# Binder mutations against a maple RNase H type-1 domain

The target is an RNase H type-1 domain-containing protein from *Acer saccharum*, sugar maple.

Target sequence: MEDEQASEFQWKLHVDGSSNTHGSGAGIVITTPEGDAVECAMRFDFKATNNQAEYEALLAGLRVCIALGADELEIYSDSQVVVNQVLDEYQAREEHTIAYLDIAKRLLRKFKMYKIR

Starting design, a nanobody (both chains are numbered sequentially): QVQLVESGGGLVQPGGSLRLSCAASGFTLEDDITGWFRQDPGKEREFVAALIGHYDVPAYADSVKGRFTISRDNAKNTLYLQMNNPKPEDTAVYYCARIDIDIDDERKRGLFYWGQGTQVTVSS

Structure prediction before any mutation:
């Protein structure tokens, strides 16, 4: 009964941005409604904070989801700060973070439905 | 004007190889997301592979990972899909695509530009 809703629809996006002393990168896994996975690993040639790397991962993942035709998307991020900022539960105060959040929200409006945790 | 022209399709035996080409004009492949999709008649268009322009990193559908390789030649403005070890389920019309996502225009979900497609048939 409750499983009928899960079988029709969910695109899933997992993002993981990371930064260390030698560089920054992003891991992205997108799961289609059929259960297929699309995997991407990126390395940036600039030094980013962990928050910046997590936002870069989110933005890249959202762009790929749009290219795949996803319209209902569940998003998983390891950054509670990013999640809460997207949900408007925590305000972004830094100029760079405000810019990332603005872009993320514009991309999110291209989906019919989304959920982020 | 944006134009995408696929070539290289045809009949291939399982375990063989085939390389698809997509000659692009009217835009630079590095500027956008470009990739390959496939479709059988009466079925949904399925993602195969893409290059994320500003990261220059490939993304693959799980069903083709390890067998197909996406690449591009920027001097020729040409996108490639190397299909190694194809299976009968890879039989489809393959489309080259450009996806132009305008984040400043909320009314547009993204502008998709498609080639006319090239048929790949993997014999059973």
């Amino acid at each position: 009964m409750e499983d009928e809703q899960a079988s029709e629809f969910q695109w899933k996006l997992h993002v993981d941005g990371s930064s260390n002393t030698h560089g920054s990168g992003a891991g992205i896994v997108i799961t289609t409604p059929e259960g297929d996975a699309v995997e991407c690993a990126m390395r940036f040639d600039f030094k980013a904070t962990n928050n910046q790397a997590e936002y870069e991962a989110l933005l890249a993942g959202l762009r790929v989801c749009i290219a795949l035709g996803a319209d209902e998307l569940e998003i998983y991020s390891d950054s509670q700060v990013v999640v809460n900022q997207v949900l408007d539960e925590y305000q972004a105060r830094e100029e760079h973070t405000i810019a990332y959040l603005d872009i993320a929200k514009r991309l999110l409006r291209k989906f019919k439905m989304y959920k982020i945790r | 004007q944006v134009q995408l022209v696929e070539s290289g399709g045809g009949l291939v035996q399982p375990g063989g190889s085939l390389r698809l080409s997509c000659a692009a004009s009217g835009f630079t492949l590095e500027d956008d997301i470009t990739g390959w999709f496939r479709q059988d008649p009466g079925k949904e268009r399925e993602f195969v592979a893409a290059l994320i322009g500003h990261y220059d990193v490939p993304a693959y559908a799980d069903s083709v990972k390890g067998r197909f390789t996406i690449s591009r030649d920027n001097a020729k403005n040409t996108l490639y899909l190397q299909m190694n070890n194809p299976k009968p389920e890879d039989t489809a019309v393959y489309y080259c695509a450009r996806i132009d996502i305008d984040i400043d225009d909320e009314r547009k979900r993204g502008l998709f530009y498609w080639g006319q497609g090239t048929q790949v048939t993997v014999s059973s």

Structures and outcomes alike are computed, not measured: each effect on binding is a judgement drawn from how a structure prediction model rated the interface.

## 1. Y55T, D102S and R109I

The first candidate carries three mutations: Y to T at position 55 in CDR2, and D to S at position 102 and R to I at position 109, both in CDR3. By the model, it is less likely to bind than the starting design, which remains the running best.

In the starting design, Y55 packs against target residues M42 and A60 and hydrogen-bonds to E56. D102 forms a hydrogen bond to target K110 through its own backbone, while the side chain of R109 bonds to the backbone of that same lysine. The candidate has no reliably predicted pose, so its new contacts cannot be read. T55 is smaller than tyrosine and I109 cannot hydrogen-bond through its side chain, which may weaken the interface, but the three effects cannot be separated.

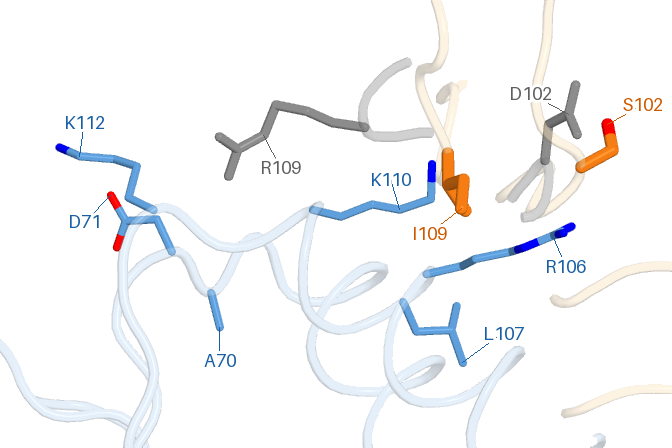
Close-up of R109I and D102S laid onto the starting design's pose, with the old side chains gray, the new ones orange and target residues including A70, R106, L107 and K110 blue. Only one of the repeated predictions is pictured each time, with dashes for its possible hydrogen bonds; the discussion ignores those that don't recur across predictions.

## 2. Y55D

This candidate has one mutation, Y to D at position 55 in CDR2. It is less likely to bind, by the model, and the starting design is kept.

The tyrosine it replaces packs on target M42 and A60 and hydrogen-bonds to E56. Aspartate is smaller and negatively charged. The likely trouble is that it offers little to the nonpolar M42 and A60 and brings a like charge towards E56. The model does not settle on a dependable pose, so this remains an inference from the lost tyrosine contacts. With no other mutation present, the predicted drop belongs to position 55.

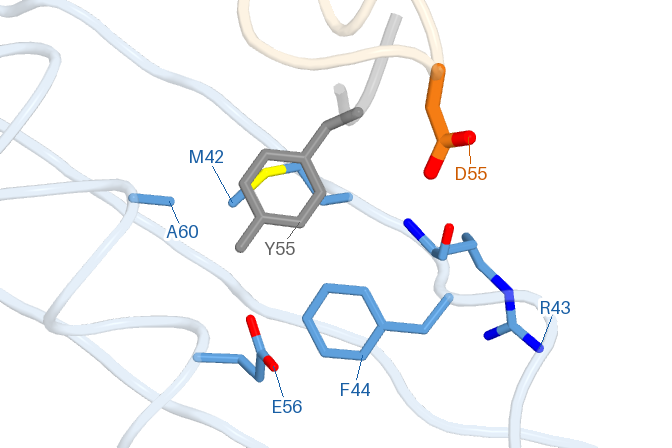
Close-up of Y55D laid onto the starting design's pose, with target residues M42, F44, E56 and A60.

## 3. I33P and D104T

Here I becomes P at position 33 in CDR1, and D becomes T at position 104 in CDR3. The model considers the pair less likely to bind, and the running best does not change.

Before the mutations, I33 packs on target R63 and A67, and D104 forms a salt bridge with target R106. Threonine has no charge, so it cannot keep that salt bridge. Proline is also a more rigid residue than isoleucine. Either change could contribute, but the candidate's placement is too uncertain to show which matters more.

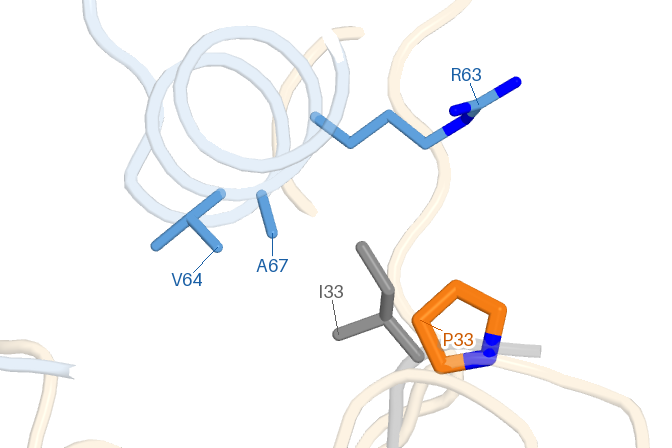
Close-up of I33P laid onto the starting design's pose, with target residues R63, V64 and A67.

## 4. V57A

The mutation is V to A at position 57 in CDR2. By the model, this candidate is far more likely to bind than the starting design, and it becomes the running best.

V57 packs on target C40 and M42; the smaller A57 keeps M42 and gives up C40. Nearby, binder Y55 now also packs on target E56. A smaller side chain may relieve crowding in this part of CDR2, though that is an inference, and one gained contact hardly accounts for so large a predicted gain. Because the mutation was made alone, the improvement can be assigned to it.

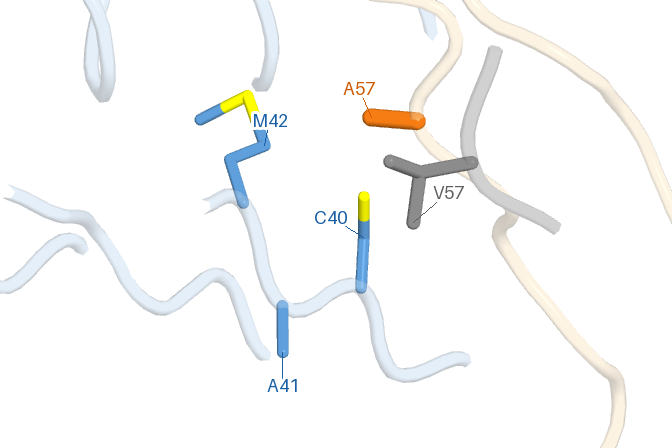
Close-up of V57A, with target residues C40, A41 and M42.

## 5. I33F, Y55V and G110A

Built on A57, this candidate combines I to F at position 33 in CDR1, Y to V at position 55 in CDR2 and G to A at position 110 in CDR3. It is again far more likely to bind, by the model, and all three mutations are carried forward.

I33 had packed on target R63 and A67; F33 holds both and adds V64. At position 55, tyrosine had touched M42, F44, E56 and A60 and hydrogen-bonded to E56. Valine keeps only M42 and F44, both nonpolar. G110 had no steady contact with the target, and A110 makes just a slight one with I66. Binder I52 also gains packing on R63. The broader nonpolar surface of F33 is a plausible source of the gain, but the trio was tested together and the credit stays shared.

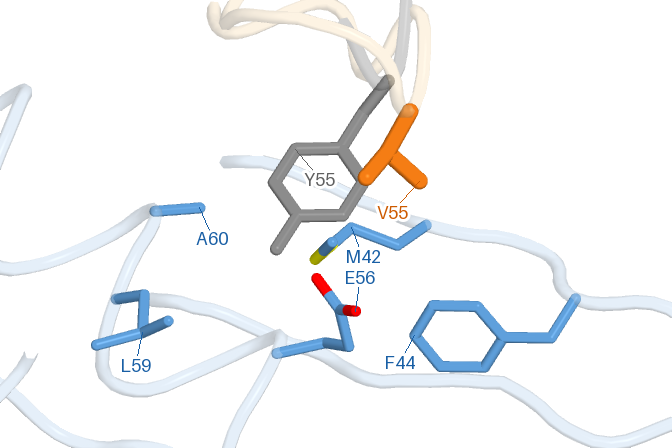
Close-up of Y55V, with target residues M42, F44, E56 and A60.

## 6. I101P, E106R and F112H

Three CDR3 positions change: I to P at position 101, E to R at position 106 and F to H at position 112. The candidate is far less likely to bind, by the model, so the previous design stands.

In the running best, I101 packs on target R63, I66 and K110, E106 packs on and forms a salt bridge with target R109, and F112 packs on target A67. P101 instead packs on L107 and bonds to K110 through its backbone, while R106 and H112 have no steady target contact. The whole pose shifts, and F33 and I52 lose packing elsewhere. Reversing the charge at position 106 places arginine where the target also presents arginine, a likely source of repulsion, but its share of the loss cannot be isolated.

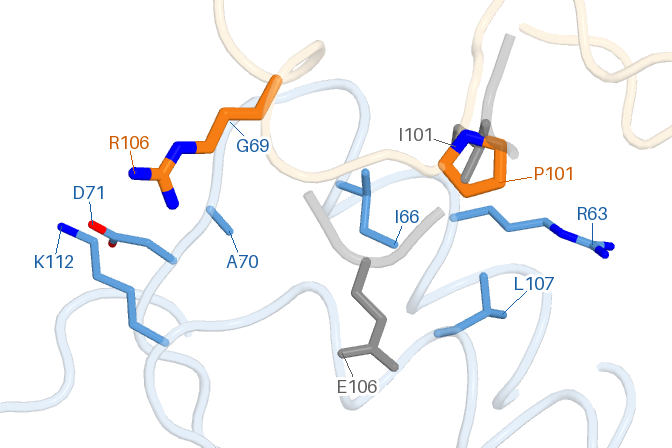
Close-up of I101P and E106R, with target residues R63, I66, A70 and L107.

## 7. I52W and V55S

Two CDR2 mutations are paired: I to W at position 52 and V to S at position 55. The result is far less likely to bind, by the model, and neither is kept.

I52 packs on target A60, R63 and V64, and V55 on M42 and F44. Tryptophan is much bulkier than isoleucine, and serine is more polar than valine, so one may crowd its surroundings while the other suits its nonpolar neighbors poorly. No trustworthy pose emerges to test either idea.

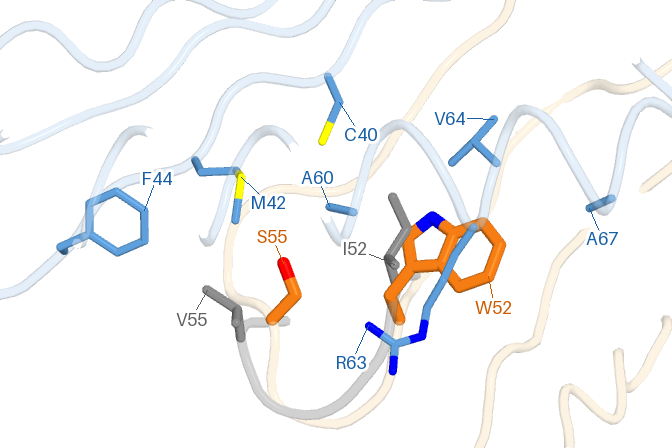
Close-up of I52W and V55S laid onto the running best's pose, with target residues M42, F44, A60, R63 and V64.

## 8. A59P and R109N

This candidate changes A to P at position 59 in CDR2 and R to N at position 109 in CDR3. By the model it is far less likely to bind, leaving the running best in place.

P59 still packs on target C40, as A59 did. R109 had used its side chain to bond to the backbone of target A70; the shorter N109 only grazes I66 and K110. Binder D56 and A57 gain backbone-to-backbone hydrogen bonds with target A41, and D56 packs on R43. Against this, F47 loses V38, I52 loses A60 and V55 loses M42. The lost nonpolar packing may outweigh the new hydrogen bonds, but the contacts do not show which mutation is responsible.

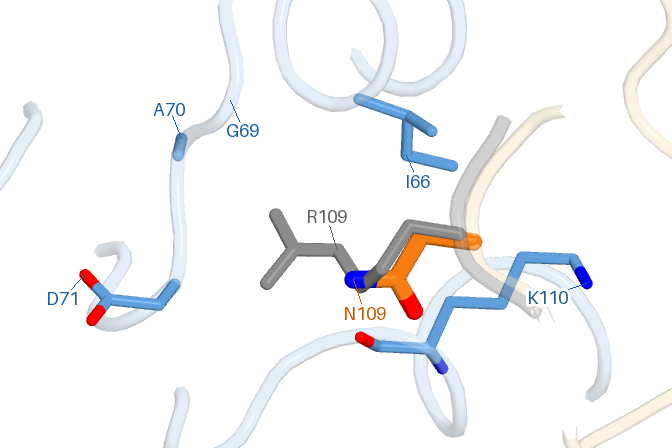
Close-up of R109N, with target residues I66, G69, A70 and K110.

## 9. F33T and I52V

The mutations are F to T at position 33 in CDR1 and I to V at position 52 in CDR2. Binding is less likely, by the model, and the running best survives.

F33 packs on target R63, V64 and A67, whereas T33 makes only marginal contact with R63. V52 retains A60 and R63 but loses V64, which A59 picks up. Farther away, V55 loses F44, I101 loses K110, and the R109 side chain loses its bond to the backbone of A70. Threonine's smaller, more polar side chain probably explains the lost packing at position 33, although V52 may also contribute to the predicted drop.

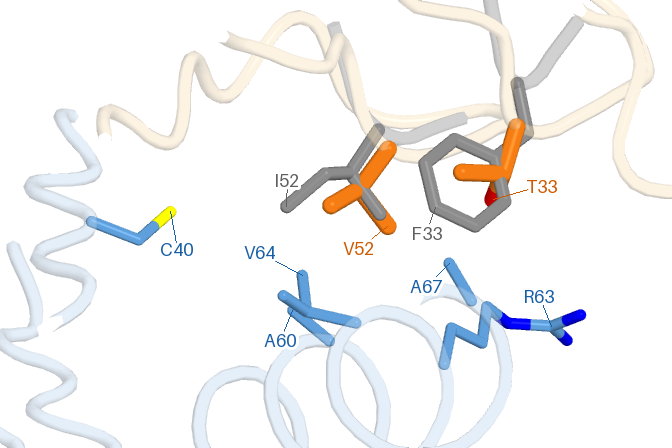
Close-up of I52V and F33T, with target residues A60, R63, V64 and A67.

## 10. I101V and R109P

In CDR3, I becomes V at position 101 and R becomes P at position 109. The model finds this candidate about as likely to bind as the running best, which is retained.

V101 keeps its packing on target R63 and I66 but drops K110. P109 cannot make the side-chain bond that R109 had with the backbone of A70; it bonds to K110 through its own backbone instead. D102 trades its backbone bond to K110 for a salt bridge with R63. Binder I103 gains a backbone bond to K110 and loses packing on the target's own I103, and I52 loses R63. These gains and losses may roughly cancel. Valine is close to isoleucine in character, which fits the small effect.

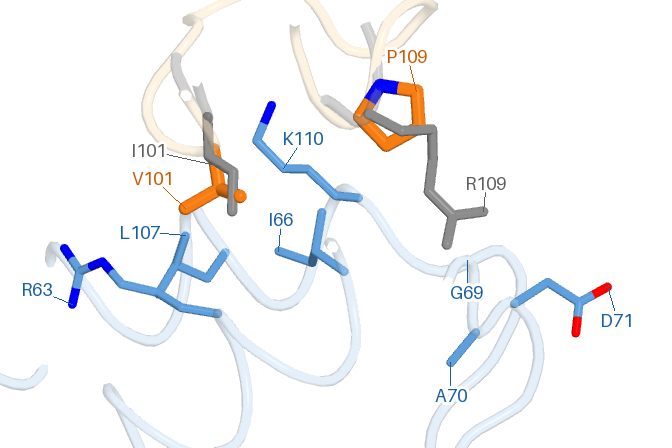
Close-up of I101V and R109P, with target residues R63, I66, A70 and K110.

## 11. F33Y, V55M and R109W

This candidate brings together F to Y at position 33 in CDR1, V to M at position 55 in CDR2 and R to W at position 109 in CDR3. It is far less likely to bind, by the model, and is set aside.

F33 packs on target R63, V64 and A67, V55 on M42 and F44, and the R109 side chain bonds to the backbone of A70. Tyrosine adds a polar group where phenylalanine meets a partly nonpolar surface, methionine is longer than the compact valine, and tryptophan lacks arginine's charge. With no settled pose and three simultaneous mutations, the cause stays open.

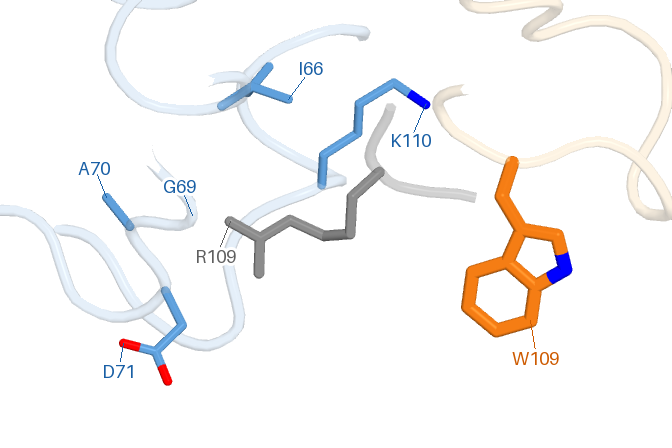
Close-up of R109W laid onto the running best's pose, with target residues I66, A70, D71 and K110.

## 12. A57F and I101Y

The pair is A to F at position 57 in CDR2 and I to Y at position 101 in CDR3. By the model, the candidate is far less likely to bind, and the running best is unchanged.

Locally, both residues gain contacts. A57 touches only target M42, while F57 packs on A26, I28, C40, M42 and A60. Y101 keeps R63 and I66, adds L107, and hydrogen-bonds to the backbone of R63 with its side chain and to K110 with its backbone. Yet F33 loses R63 and V64, and V55 loses F44. The larger aromatic side chains may displace these neighbors, so more contacts at the mutated positions need not mean a better predicted interface.

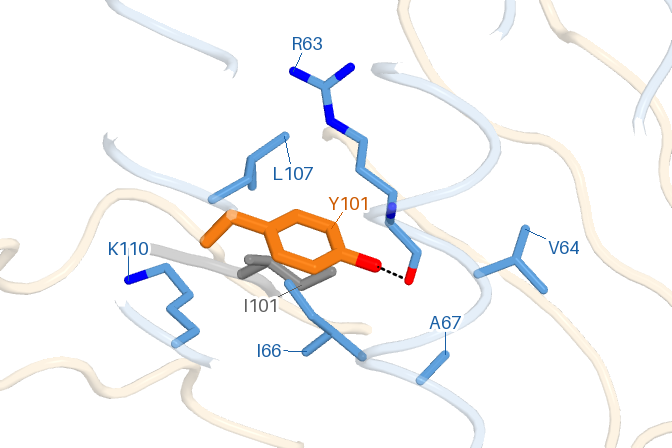
Close-up of I101Y, with target residues R63, I66, L107 and K110.

## 13. A59Y, D104L and R109W

Here A becomes Y at position 59 in CDR2, D becomes L at position 104 and R becomes W at position 109, the latter two in CDR3. The candidate is far less likely to bind, by the model, and none of the three is adopted.

A59 packs on target C40, D104 forms a salt bridge with R106, and the R109 side chain bonds to the backbone of A70. Leucine carries no charge, so the salt bridge to R106 must go. That is a reasonable partial explanation, but the binding pose is not predicted clearly, and the much larger Y59 and W109 may matter too.

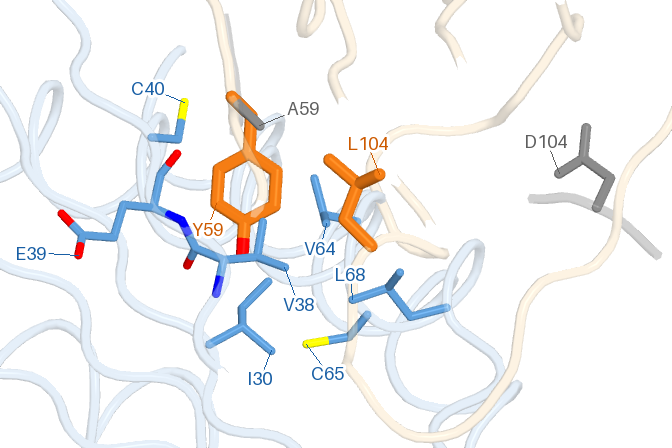
Close-up of A59Y and D104L laid onto the running best's pose, with target residues V38, C40, V64 and L68.

## 14. P58D, I99W and R109Y

This candidate has P to D at position 58 in CDR2, with I to W at position 99 and R to Y at position 109 in CDR3. It is less likely to bind, by the model, so the running best carries on.

P58 lies only at the edge of target E39, C40 and A41; D58 forms a backbone-to-backbone hydrogen bond with A41. W99 still packs on A67, as I99 did. Y109 loses the side-chain bond to the backbone of A70 and makes slight contact with I66. Binder D56 gains packing and a backbone bond with R43, but F33 loses A67, I52 loses R63 and V55 loses F44. The added bulk at position 99 may disturb nearby packing, though the contacts do not single it out.

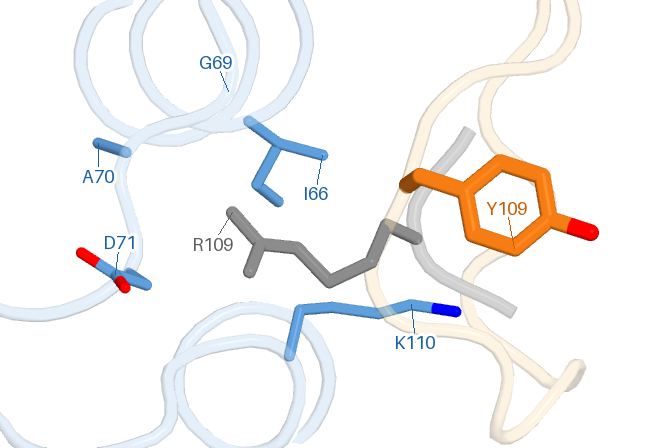
Close-up of R109Y, with target residues I66, A70, D71 and K110.

## 15. V55I

The mutation is V to I at position 55 in CDR2. By the model, binding is about equally likely, and V55 is kept.

I55 packs on the same target residues as V55, M42 and F44, while neighboring I52 loses R63. Both side chains are nonpolar and similar in shape, which probably explains why the prediction hardly moves.

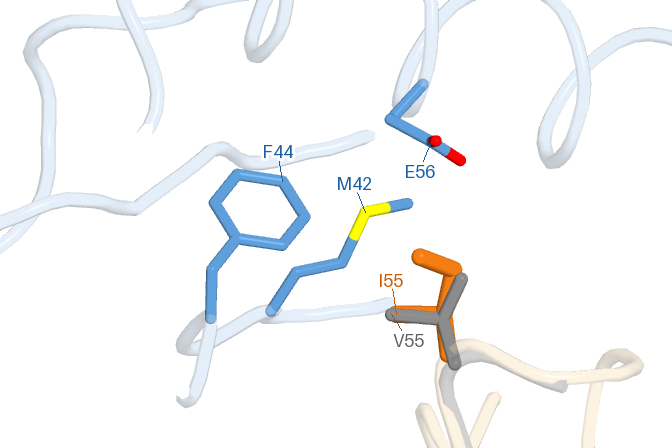
Close-up of V55I, with target residues M42, F44 and E56.

## 16. D102R and F112L

Two CDR3 residues change: D to R at position 102 and F to L at position 112. The model rates the candidate far less likely to bind, and the running best holds.

D102 bonds to target K110 through its backbone, and F112 packs on A67. Arginine replaces a negative charge with a positive one near lysine, so repulsion is a likely factor. Leucine also lacks phenylalanine's aromatic ring. The pose is not resolved well enough to divide the loss between them.

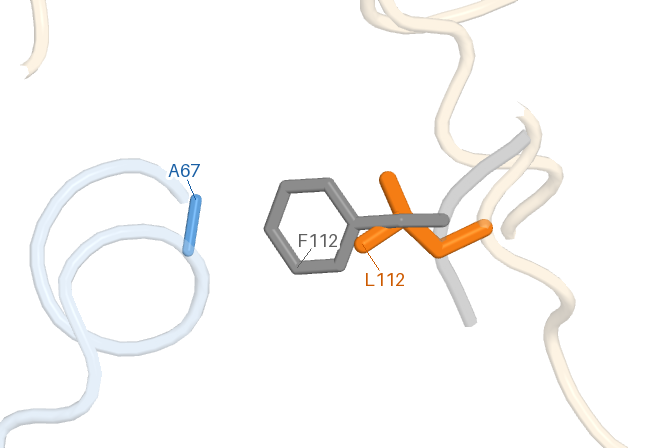
Close-up of F112L laid onto the running best's pose, with target residue A67.

## 17. I52L and P58E

Both mutations are in CDR2: I to L at position 52 and P to E at position 58. This candidate is more likely to bind, by the model, and becomes the running best.

L52 keeps I52's packing on target A60 and R63 but loses V64. P58 had only marginal contact with E39, C40 and A41, whereas E58 forms a backbone-to-backbone hydrogen bond with A41. V55 loses F44. The new hydrogen bond may help, but D58 formed one too in a candidate that fared worse, so it is not a sufficient explanation. The two mutations share the predicted gain.

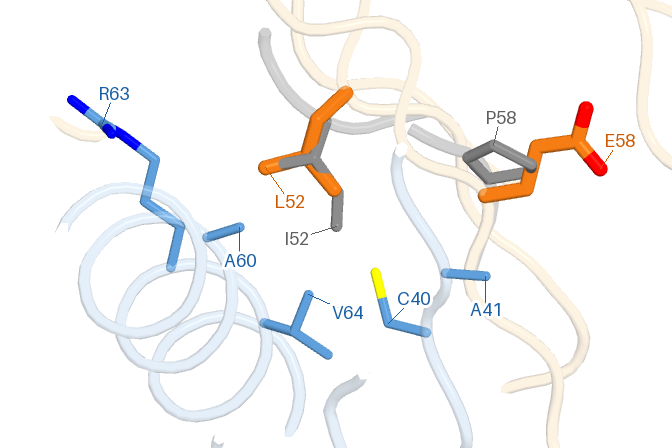
Close-up of I52L and P58E, with target residues A41, A60, R63 and V64.

## The overall best and what the target wants

The overall best is this last candidate, with F33, L52, V55, A57, E58 and A110 in place of the starting residues. By the model, it is far more likely to bind than the starting design.

Final design: QVQLVESGGGLVQPGGSLRLSCAASGFTLEDDFTGWFRQDPGKEREFVAALLGHVDAEAYADSVKGRFTISRDNAKNTLYLQMNNPKPEDTAVYYCARIDIDIDDERKRALFYWGQGTQVTVSS

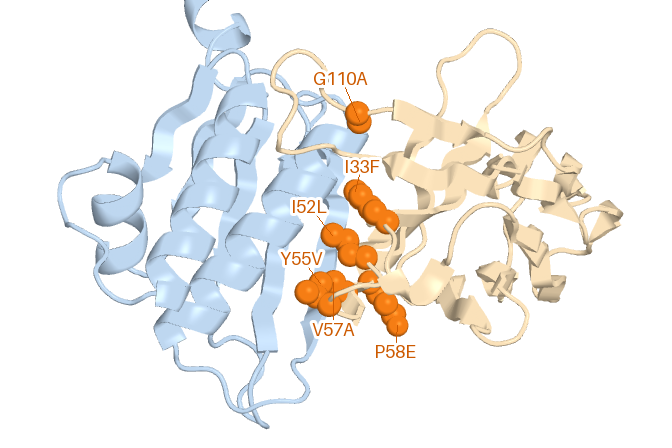
The whole final complex, with the target pale blue, the binder pale orange and the side chains that differ from the start shown as orange spheres.

The predictions favor a nonpolar center flanked by charge pairing. At position 33, phenylalanine covers target R63, V64 and A67; proline, threonine and tyrosine all appeared in weaker candidates, though always with other mutations. At position 52, leucine or isoleucine looks suitable against A60 and R63, while tryptophan is a doubtful choice.

Position 55 favors a compact nonpolar side chain beside M42: valine and isoleucine score alike, and aspartate is disfavored even on its own. Position 57 favors alanine over valine, the clearest single-mutation gain. Phenylalanine there made more contacts in a much weaker candidate, a warning against judging by contact number alone. Glutamate at position 58 is promising, but its benefit is not separated from that of L52.

In CDR3, isoleucine or valine at position 101 suits R63 and I66. The predicted salt bridges from D104 to target R106 and from E106 to target R109 are worth keeping, as candidates that lost them fared worse, albeit with other changes present. The same caution applies to F112 on A67 and to D102 near K110. Position 109 is less clear: its arginine side chain bonds to the target's backbone, yet proline was tolerated alongside V101.

Overall, the predictions favor modest nonpolar side chains in CDR2, phenylalanine at position 33 and acidic residues facing the target's arginines. They advise against adding positive charge beside those arginines and K110, or bulky aromatics where the fit is already close.